Client: The target is a NUDIX domain-containing protein from Flavobacteriales: MKELNSFNVRVYAICENQGKILTVYEYHNEELYCKFPGGGLEFGEGVLDCLHREFMEELNVKIEITGHLYTQEDYLESIFDGGQILIIYYTARILDPENLMVNTEDINRLEWTDLNENPFKFLTDKIALQKLREKYFKSLDFIL

The starting binder is a nanobody: EVQLVESGGGLVQAGGSLRLSCVASGITSNSPAMAWYRQPPGNERDWVATIAFEYTKYADSVKGRFTVSRDNAKNTLYLQMNSLEPEDTATYYCWDYRRKIWGQGTLVTVSS

Computed backbone of the complex, before any changes:
Amino acid sequence: MKELNSFNVRVYAICENQGKILTVYEYHNEELYCKFPGGGLEFGEGVLDCLHREFMEELNVKIEITGHLYTQEDYLESIFDGGQILIIYYTARILDPENLMVNTEDINRLEWTDLNENPFKFLTDKIALQKLREKYFKSLDFIL
Amino acid sequence: EVQLVESGGGLVQAGGSLRLSCVASGITSNSPAMAWYRQPPGNERDWVATIAFEYTKYADSVKGRFTVSRDNAKNTLYLQMNSLEPEDTATYYCWDYRRKIWGQGTLVTVSS
């Protein structure tokens, strides 16, 4: 019998607005973790459906998904449930920010976190932030 | 109202060093990206260096001699200028990419 017999697919989106990104704080095993919004892919839905569902369920907002950012490339086991995980990061824009609120008991709070800060504990979230920052830097016009 | 104020300019001999500062006031959050530009006498404003997060980029004419850095707690952008040459003589301006505003400028004169 194998110790690992399934993949958990997690899908997250990074919403940047005016130099800040939307972050959520969730408890895991009595510790508080900063994460991007999103969640687990369920059977019968695509990864983009998952993002639309999770943002509505957790944050009460509609989003426009603007692109793929990063898919984790290394082997990863969840420290919480022991399953093998695959994590996919997208960029998105909130369509109805006036409705933004914590809409689940799983989230302690949300914050608009300055892009200069790195409050993440998980390596994959730090890599995703690095990818976003690199994209931002490459988009700057150095010659006016 | 947001303002950028440069300081640290002055007269320096060729081969010397100078450190410029640009302080942002009236802000509630730092811009992700800032830059230094310079305008030599009688010429157009030229890009010098850009910083965003851990990334920096420099104009070829200053690479290896100039270093851009920032202290977000002090809302301050720095330009360390080493091995100065007479061709570095210019008014130096800081630029805020998000707010699209310039500072007032600080004059650097490098004498031979």

How does it sit?

Consultant: All structures and outcomes here come from computer prediction, with nothing measured. Numbering runs sequentially along each chain, without an antibody scheme.

The nanobody covers the target's last helix, the tail after it and nearby loops. In CDR2, Phe53 lies against target Leu115, Asn116, Arg133 and Tyr136, Glu54 forms a salt bridge with Arg133, and Tyr55 rests along the helix. Framework residues hold the tail: Tyr37 hydrogen-bonds to the backbone of target Phe142, Trp47 leans on that residue, and Tyr37 and Trp102 meet Leu144. In CDR3, Tyr97 contacts target Leu140, and Arg98 hydrogen-bonds to the backbone of target Gln18.

Client: What does the mutant with Pro32Leu and Phe53His do?

Consultant: The modelled interface deteriorates sharply. Pro32, in CDR1, sits against target Gly19 and Tyr136, and Phe53 shares that tyrosine. The mutant has no reliable placement, so its contacts are unknown. Losing proline's rigidity or introducing a smaller, more polar ring could each be responsible.

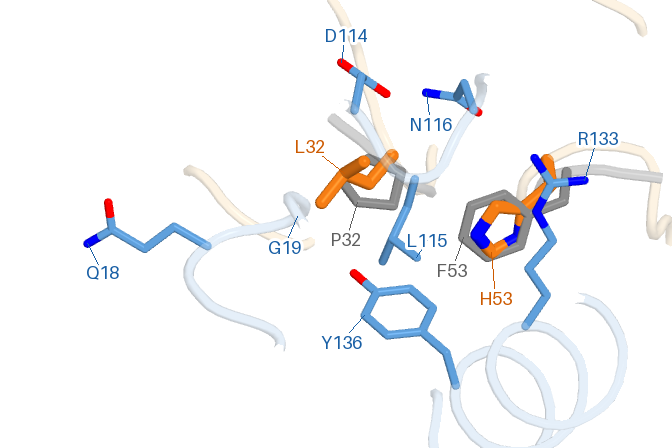
Pro32Leu and Phe53His are laid onto the earlier pose near target Gly19, Arg133 and Tyr136, with old side chains gray, new ones orange and target residues blue. In every panel, a dashed line is a polar contact in that particular model; the text follows the consensus of the predictions, so the two can differ.

Client: And Asn30Lys in CDR1 with Ala52Leu in CDR2?

Consultant: Here too it deteriorates badly. Originally, Asn30 grazes target Asp114 and Asn116, and Ala52 just reaches Phe137 and Leu140. With both enlarged, the nanobody's position becomes uncertain, and this pair cannot separate their effects.

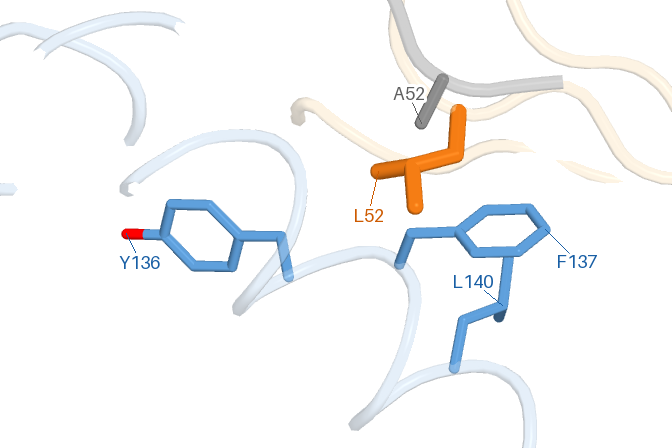
Ala52Leu is shown with target Tyr136, Phe137 and Leu140.

Client: What about Tyr55Met alone?

Consultant: The modelled interface is essentially unchanged. Methionine covers the same target residues as tyrosine, Arg133, Glu134 and Phe137, while binder Ala52 settles against Phe137. A flexible nonpolar chain apparently serves this stretch of helix as well as a ring. The starting design remains the current lead.

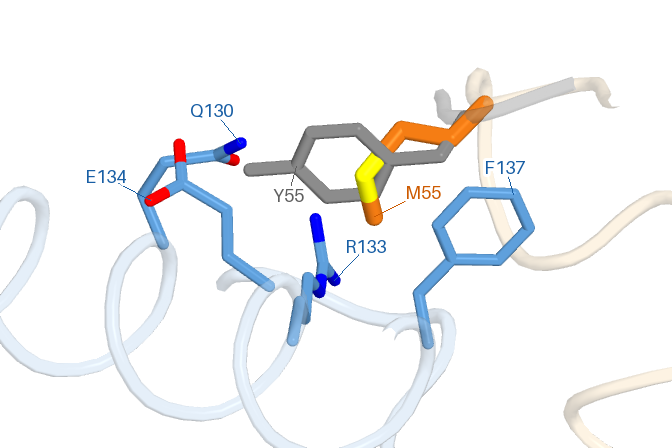
Tyr55Met appears beside target Arg133, Glu134 and Phe137.

Client: Suppose Tyr55Asp comes with Ala33Phe in CDR1?

Consultant: That brings a large deterioration. Ala33 normally touches target Leu140 and Tyr55 lines the helix, but no dependable arrangement emerges for the mutant. Phenylalanine may crowd the tail, or aspartate may be repelled by target Glu134.

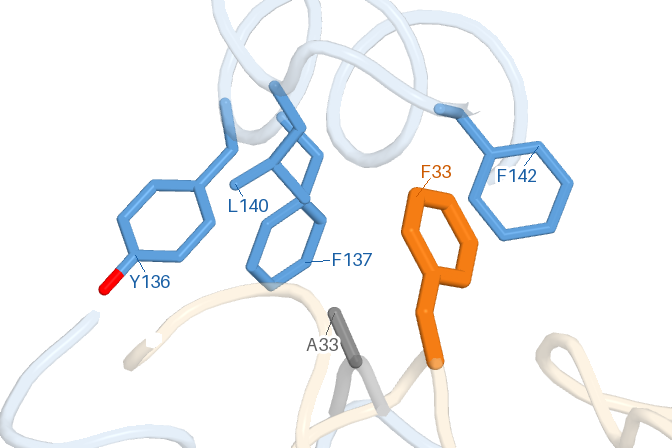
Ala33Phe is drawn with target Tyr136, Leu140 and Phe142.

Client: How do Phe53Trp and Thr56Val, both in CDR2, fare?

Consultant: The modelled interface improves. Trp53 keeps phenylalanine's contacts with target Leu115, Arg133 and Tyr136 and adds a hydrogen bond to Asn116. Tryptophan offers a broader ring and an NH donor, which plausibly suit this partly polar site. Val56, like threonine before it, only brushes target Phe137.

Elsewhere, the backbone of binder Asn30 gains a hydrogen bond to Asn116, Ala52 rests on Phe137, and Arg98 forms a salt bridge with target Asp114. This mutant alone cannot divide the credit, and both swaps enter the current lead.

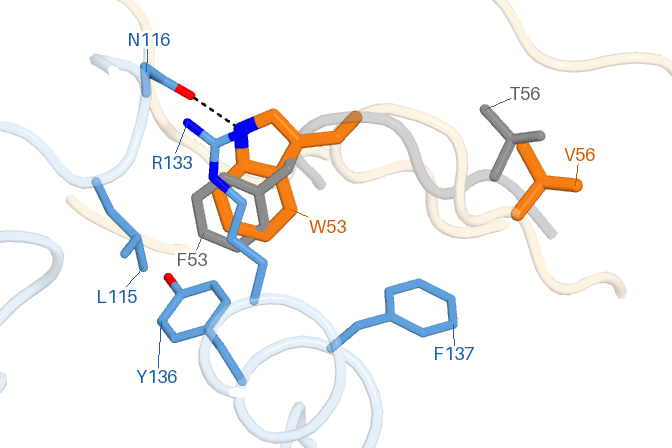
Phe53Trp and Thr56Val are shown with target Leu115, Asn116, Arg133, Tyr136 and Phe137.

Client: What happens with Trp53Phe, keeping Val56?

Consultant: The modelled interface deteriorates. Phenylalanine touches the same target residues but cannot hydrogen-bond to Asn116 through its ring, and the return of binder Glu54's salt bridge to Arg133 does not compensate. This reversal isolates tryptophan as a contributor to the previous gain.

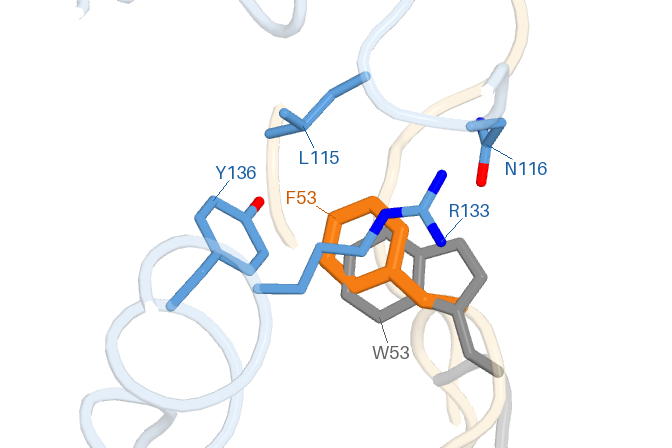
Trp53Phe appears among target Leu115, Asn116, Arg133 and Tyr136.

Client: Back on the current lead, what about Asn30Gly with Ala52Leu?

Consultant: A steep deterioration follows. The lead has Asn30's backbone bonded to target Asn116 and Ala52 against Phe137, whereas the mutant cannot be placed with confidence. Glycine could loosen CDR1, though suspicion also falls on Leu52, now shared by two unfavorable pairs.

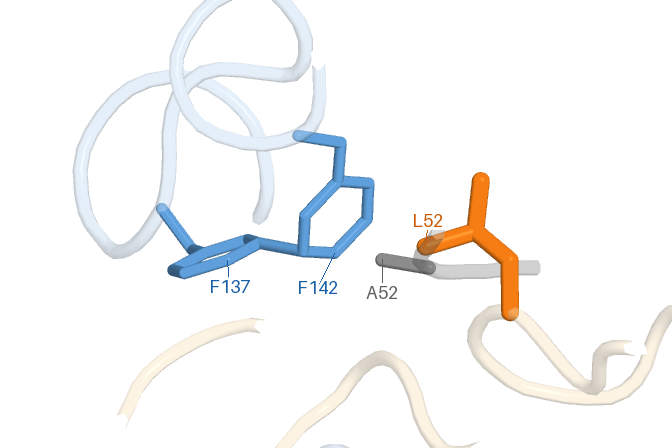
Ala52Leu is drawn beside target Phe137 and Phe142.

Client: How does Trp53Tyr compare?

Consultant: With tyrosine, the modelled interface deteriorates. The ring meets the same target residues, but despite its hydroxyl, the hydrogen bond to Asn116 disappears. So do binder Asn30's backbone bond and Arg98's salt bridge. Binder Ala33 and Ala52 gain contact with target Tyr136, and Glu54 pairs with Arg133, without making up the difference. Tryptophan's shape and donor position probably both matter.

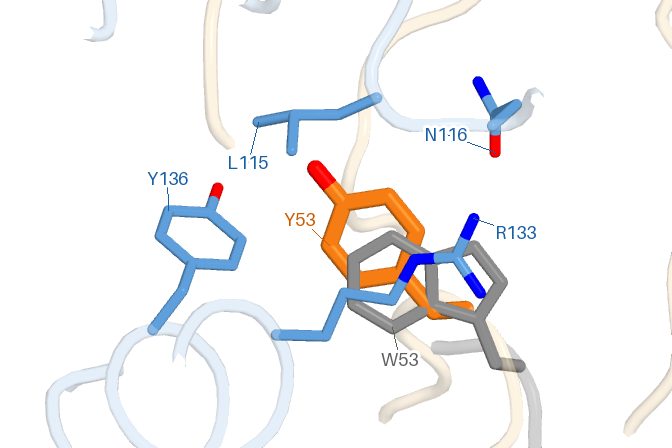
Trp53Tyr is shown among target Leu115, Asn116, Arg133 and Tyr136.

Client: And Ala52Leu by itself?

Consultant: It makes the modelled interface deteriorate. Alanine's contact with target Phe137 gives way to glancing contacts with Leu140 and Ile143, and the nanobody sits differently. Leucine seems too bulky for the original fit. Both pairs containing it fare worse still, so their swaps at position 30 may add harm.

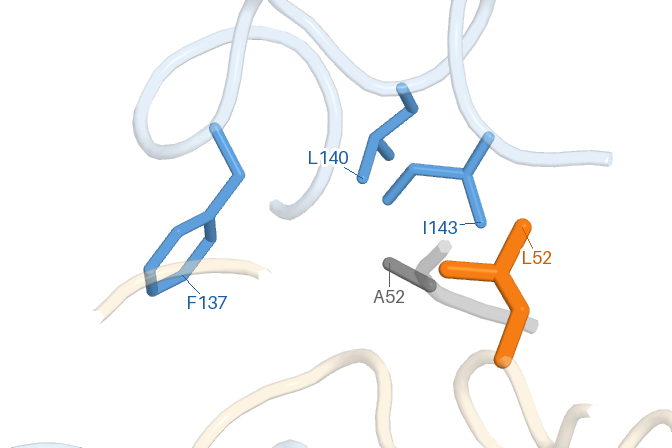
Ala52Leu appears with target Phe137, Leu140 and Ile143.

Client: What does Thr50Val do in CDR2?

Consultant: The modelled interface holds about level. Threonine only skims target Phe137 and Leu140 in the current lead, while the similarly sized valine nestles against Phe137 and Phe142. The hydroxyl looks dispensable, but the closer contact brings no clear benefit, so Thr50 stays.

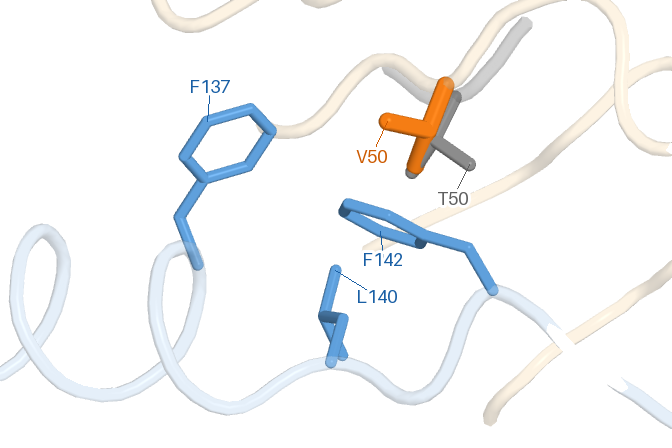
Thr50Val is drawn with target Phe137, Leu140 and Phe142.

Client: And Thr50Met together with Tyr55Gln?

Consultant: The modelled interface deteriorates greatly. No trustworthy pose shows what replaces Thr50's light contacts or Tyr55's cover of target Arg133, Glu134 and Phe137. Methionine may be too long at 50, or glutamine too polar at 55, where methionine is tolerated.

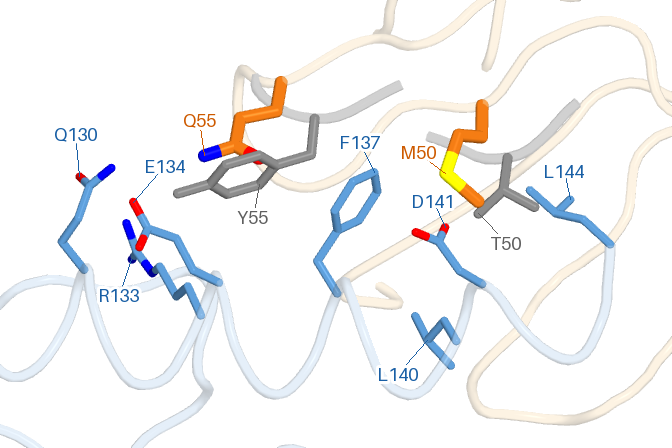
Thr50Met and Tyr55Gln are shown with target Arg133, Glu134, Phe137 and Leu140.

Client: What about Ala52Tyr?

Consultant: The deterioration is severe. Alanine's methyl group fits against target Phe137, but with tyrosine the prediction finds no convincing placement. Together with the leucine result, this suggests there is little room here.

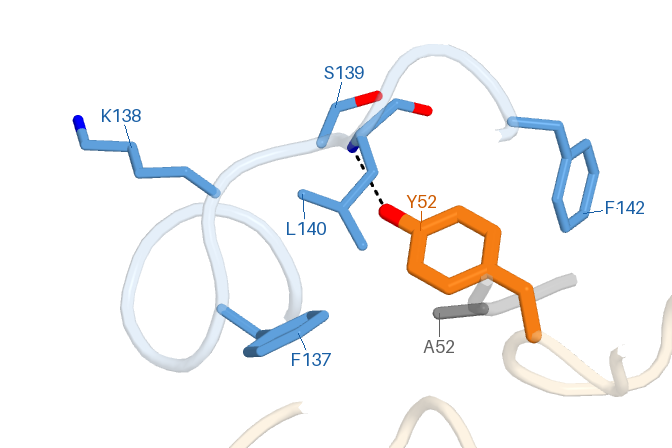
Ala52Tyr appears near target Phe137, Leu140 and Phe142.

Client: How about Thr50Glu and Lys57Glu, both in CDR2?

Consultant: Together they make the modelled interface deteriorate markedly. In the lead, Lys57 lies against target Phe137, with Thr50 at its edge; the mutant's contacts are unresolved. Putting two carboxylates by a hydrophobic patch, close to target Asp141, is probably costly, though neither swap is isolated.

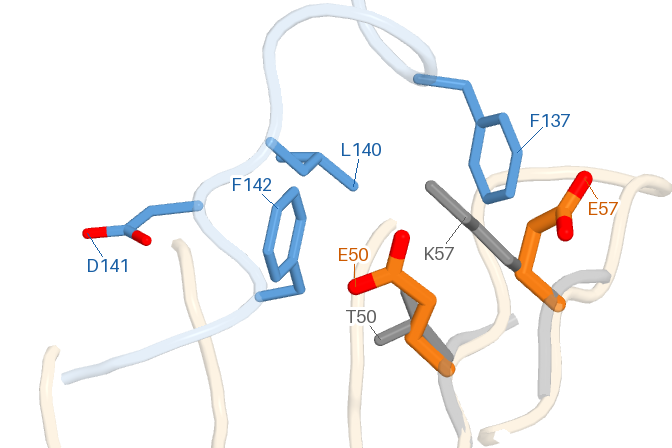
Thr50Glu and Lys57Glu are laid onto the earlier pose near target Phe137, Asp141 and Phe142.

Client: What comes of Trp53Gln?

Consultant: The modelled interface deteriorates heavily, leaving the nanobody's position in doubt. Glutamine could in principle donate a hydrogen bond to target Asn116, but it lacks the flat surface tryptophan spreads over Leu115, Arg133 and Tyr136. A donor alone appears insufficient.

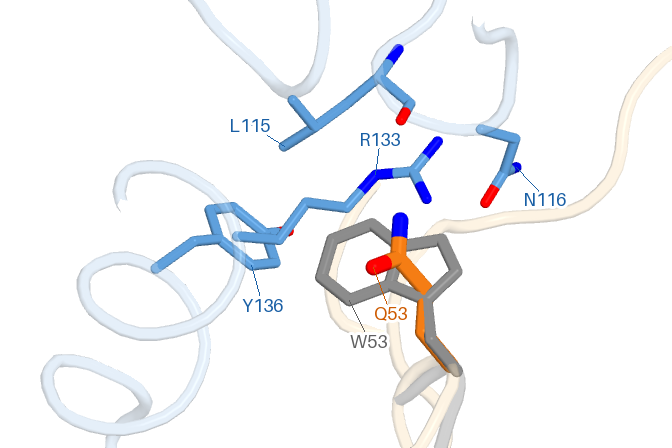
Trp53Gln is laid onto the earlier pose among target Leu115, Asn116, Arg133 and Tyr136.

Client: And Arg98Leu, in CDR3?

Consultant: The modelled interface improves substantially. Arginine has a hydrogen bond to the backbone of target Gly19 and a salt bridge with Asp114; leucine gives up both and simply rests against Gln18. The contacts alone do not explain so large a gain. Perhaps immobilizing arginine and stripping away its water costs more than those bonds repay. Leu98 joins Trp53 and Val56 in the current lead.

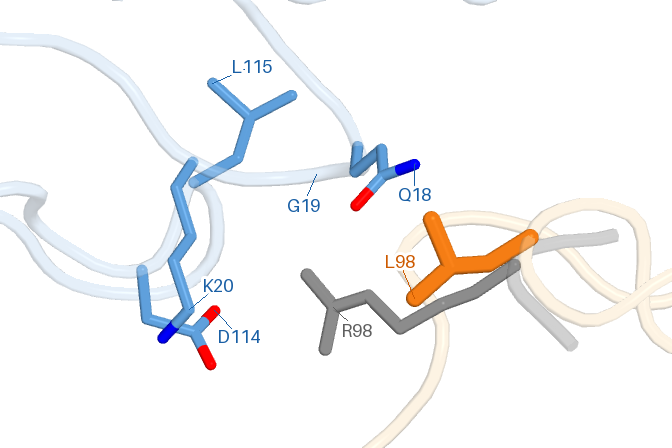
Arg98Leu is shown with target Gln18, Gly19 and Asp114.

Client: What does Ser31Asp do in CDR1?

Consultant: Against that lead, the modelled interface deteriorates. Serine and aspartate both make only faint contact with target Asn116, so direct contacts offer no explanation. The added charge might disturb the loop or be unwelcome near the target's acidic residues.

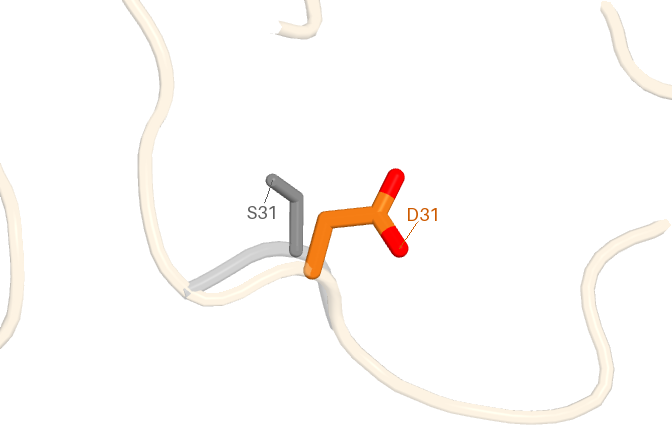
Ser31Asp is shown with no target residue close enough to be drawn.

Client: And Pro32His with Trp53Arg?

Consultant: The modelled interface deteriorates drastically. In the lead, Pro32 and Trp53 both press on target Leu115 and Tyr136, while the mutant has no credible pose. Arginine removes the ring and brings positive charge toward target Arg133, and histidine may reshape CDR1. Either could do the damage.

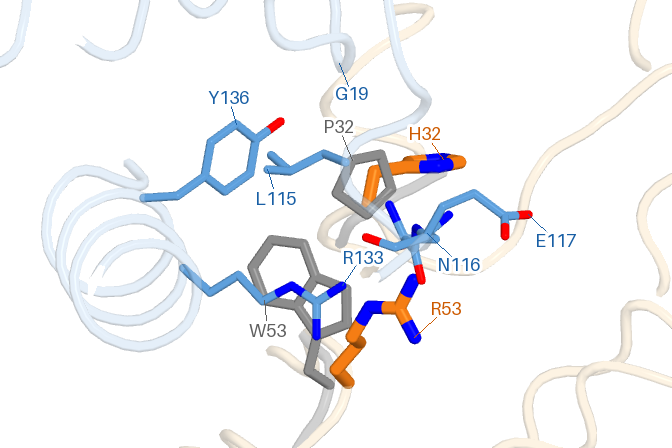
Pro32His and Trp53Arg are laid onto the earlier pose near target Leu115, Arg133 and Tyr136.

Client: Which design comes out best overall?

Consultant: The one carrying Phe53Trp, Thr56Val and Arg98Leu: EVQLVESGGGLVQAGGSLRLSCVASGITSNSPAMAWYRQPPGNERDWVATIAWEYVKYADSVKGRFTVSRDNAKNTLYLQMNSLEPEDTATYYCWDYLRKIWGQGTLVTVSS

Its modelled interface is greatly improved over the start and is predicted with confidence.

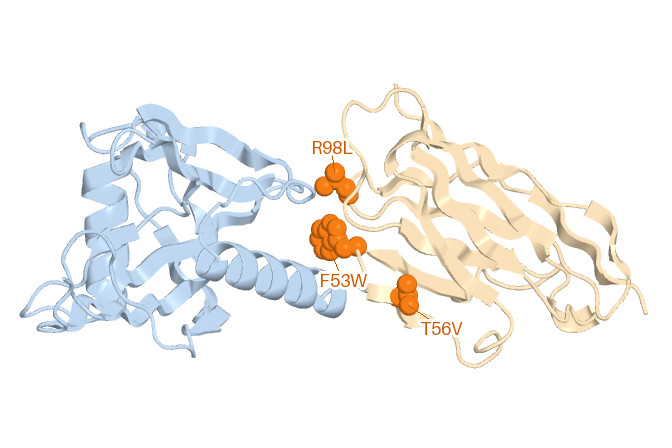
The whole final complex shows the target in pale blue and the binder in pale orange, with Phe53Trp, Thr56Val and Arg98Leu as orange spheres.

Client: So what does this target want from a binder?

Consultant: The predictions favor a largely aromatic and nonpolar surface with a few well-placed hydrogen bonds. At binder position 53 they prefer tryptophan, which covers target Leu115, Arg133 and Tyr136 while bonding to Asn116. Binder Pro32 and the backbone of Asn30 support that patch. At 98, leucine against target Gln18 is strongly preferred to arginine.

Along the helix, position 55 accepts tyrosine or methionine, and 50 accepts threonine or valine, joining binder Lys57 against target Phe137 and Phe142. Val56 has no demonstrated benefit of its own. Binder Tyr37, Trp47, Trp95, Tyr97 and Trp102 hold the tail's Leu140, Phe142 and Leu144, although no swap tests them.

The predictions argue against bulk at 52, smaller rings or glutamine at 53, and aspartate at 31. With less certainty, because those swaps come in pairs, they also discourage replacing Asn30 or Pro32, enlarging Ala33 or Thr50, putting aspartate or glutamine at 55, and placing acidic side chains beside the target's Phe137 and Phe142.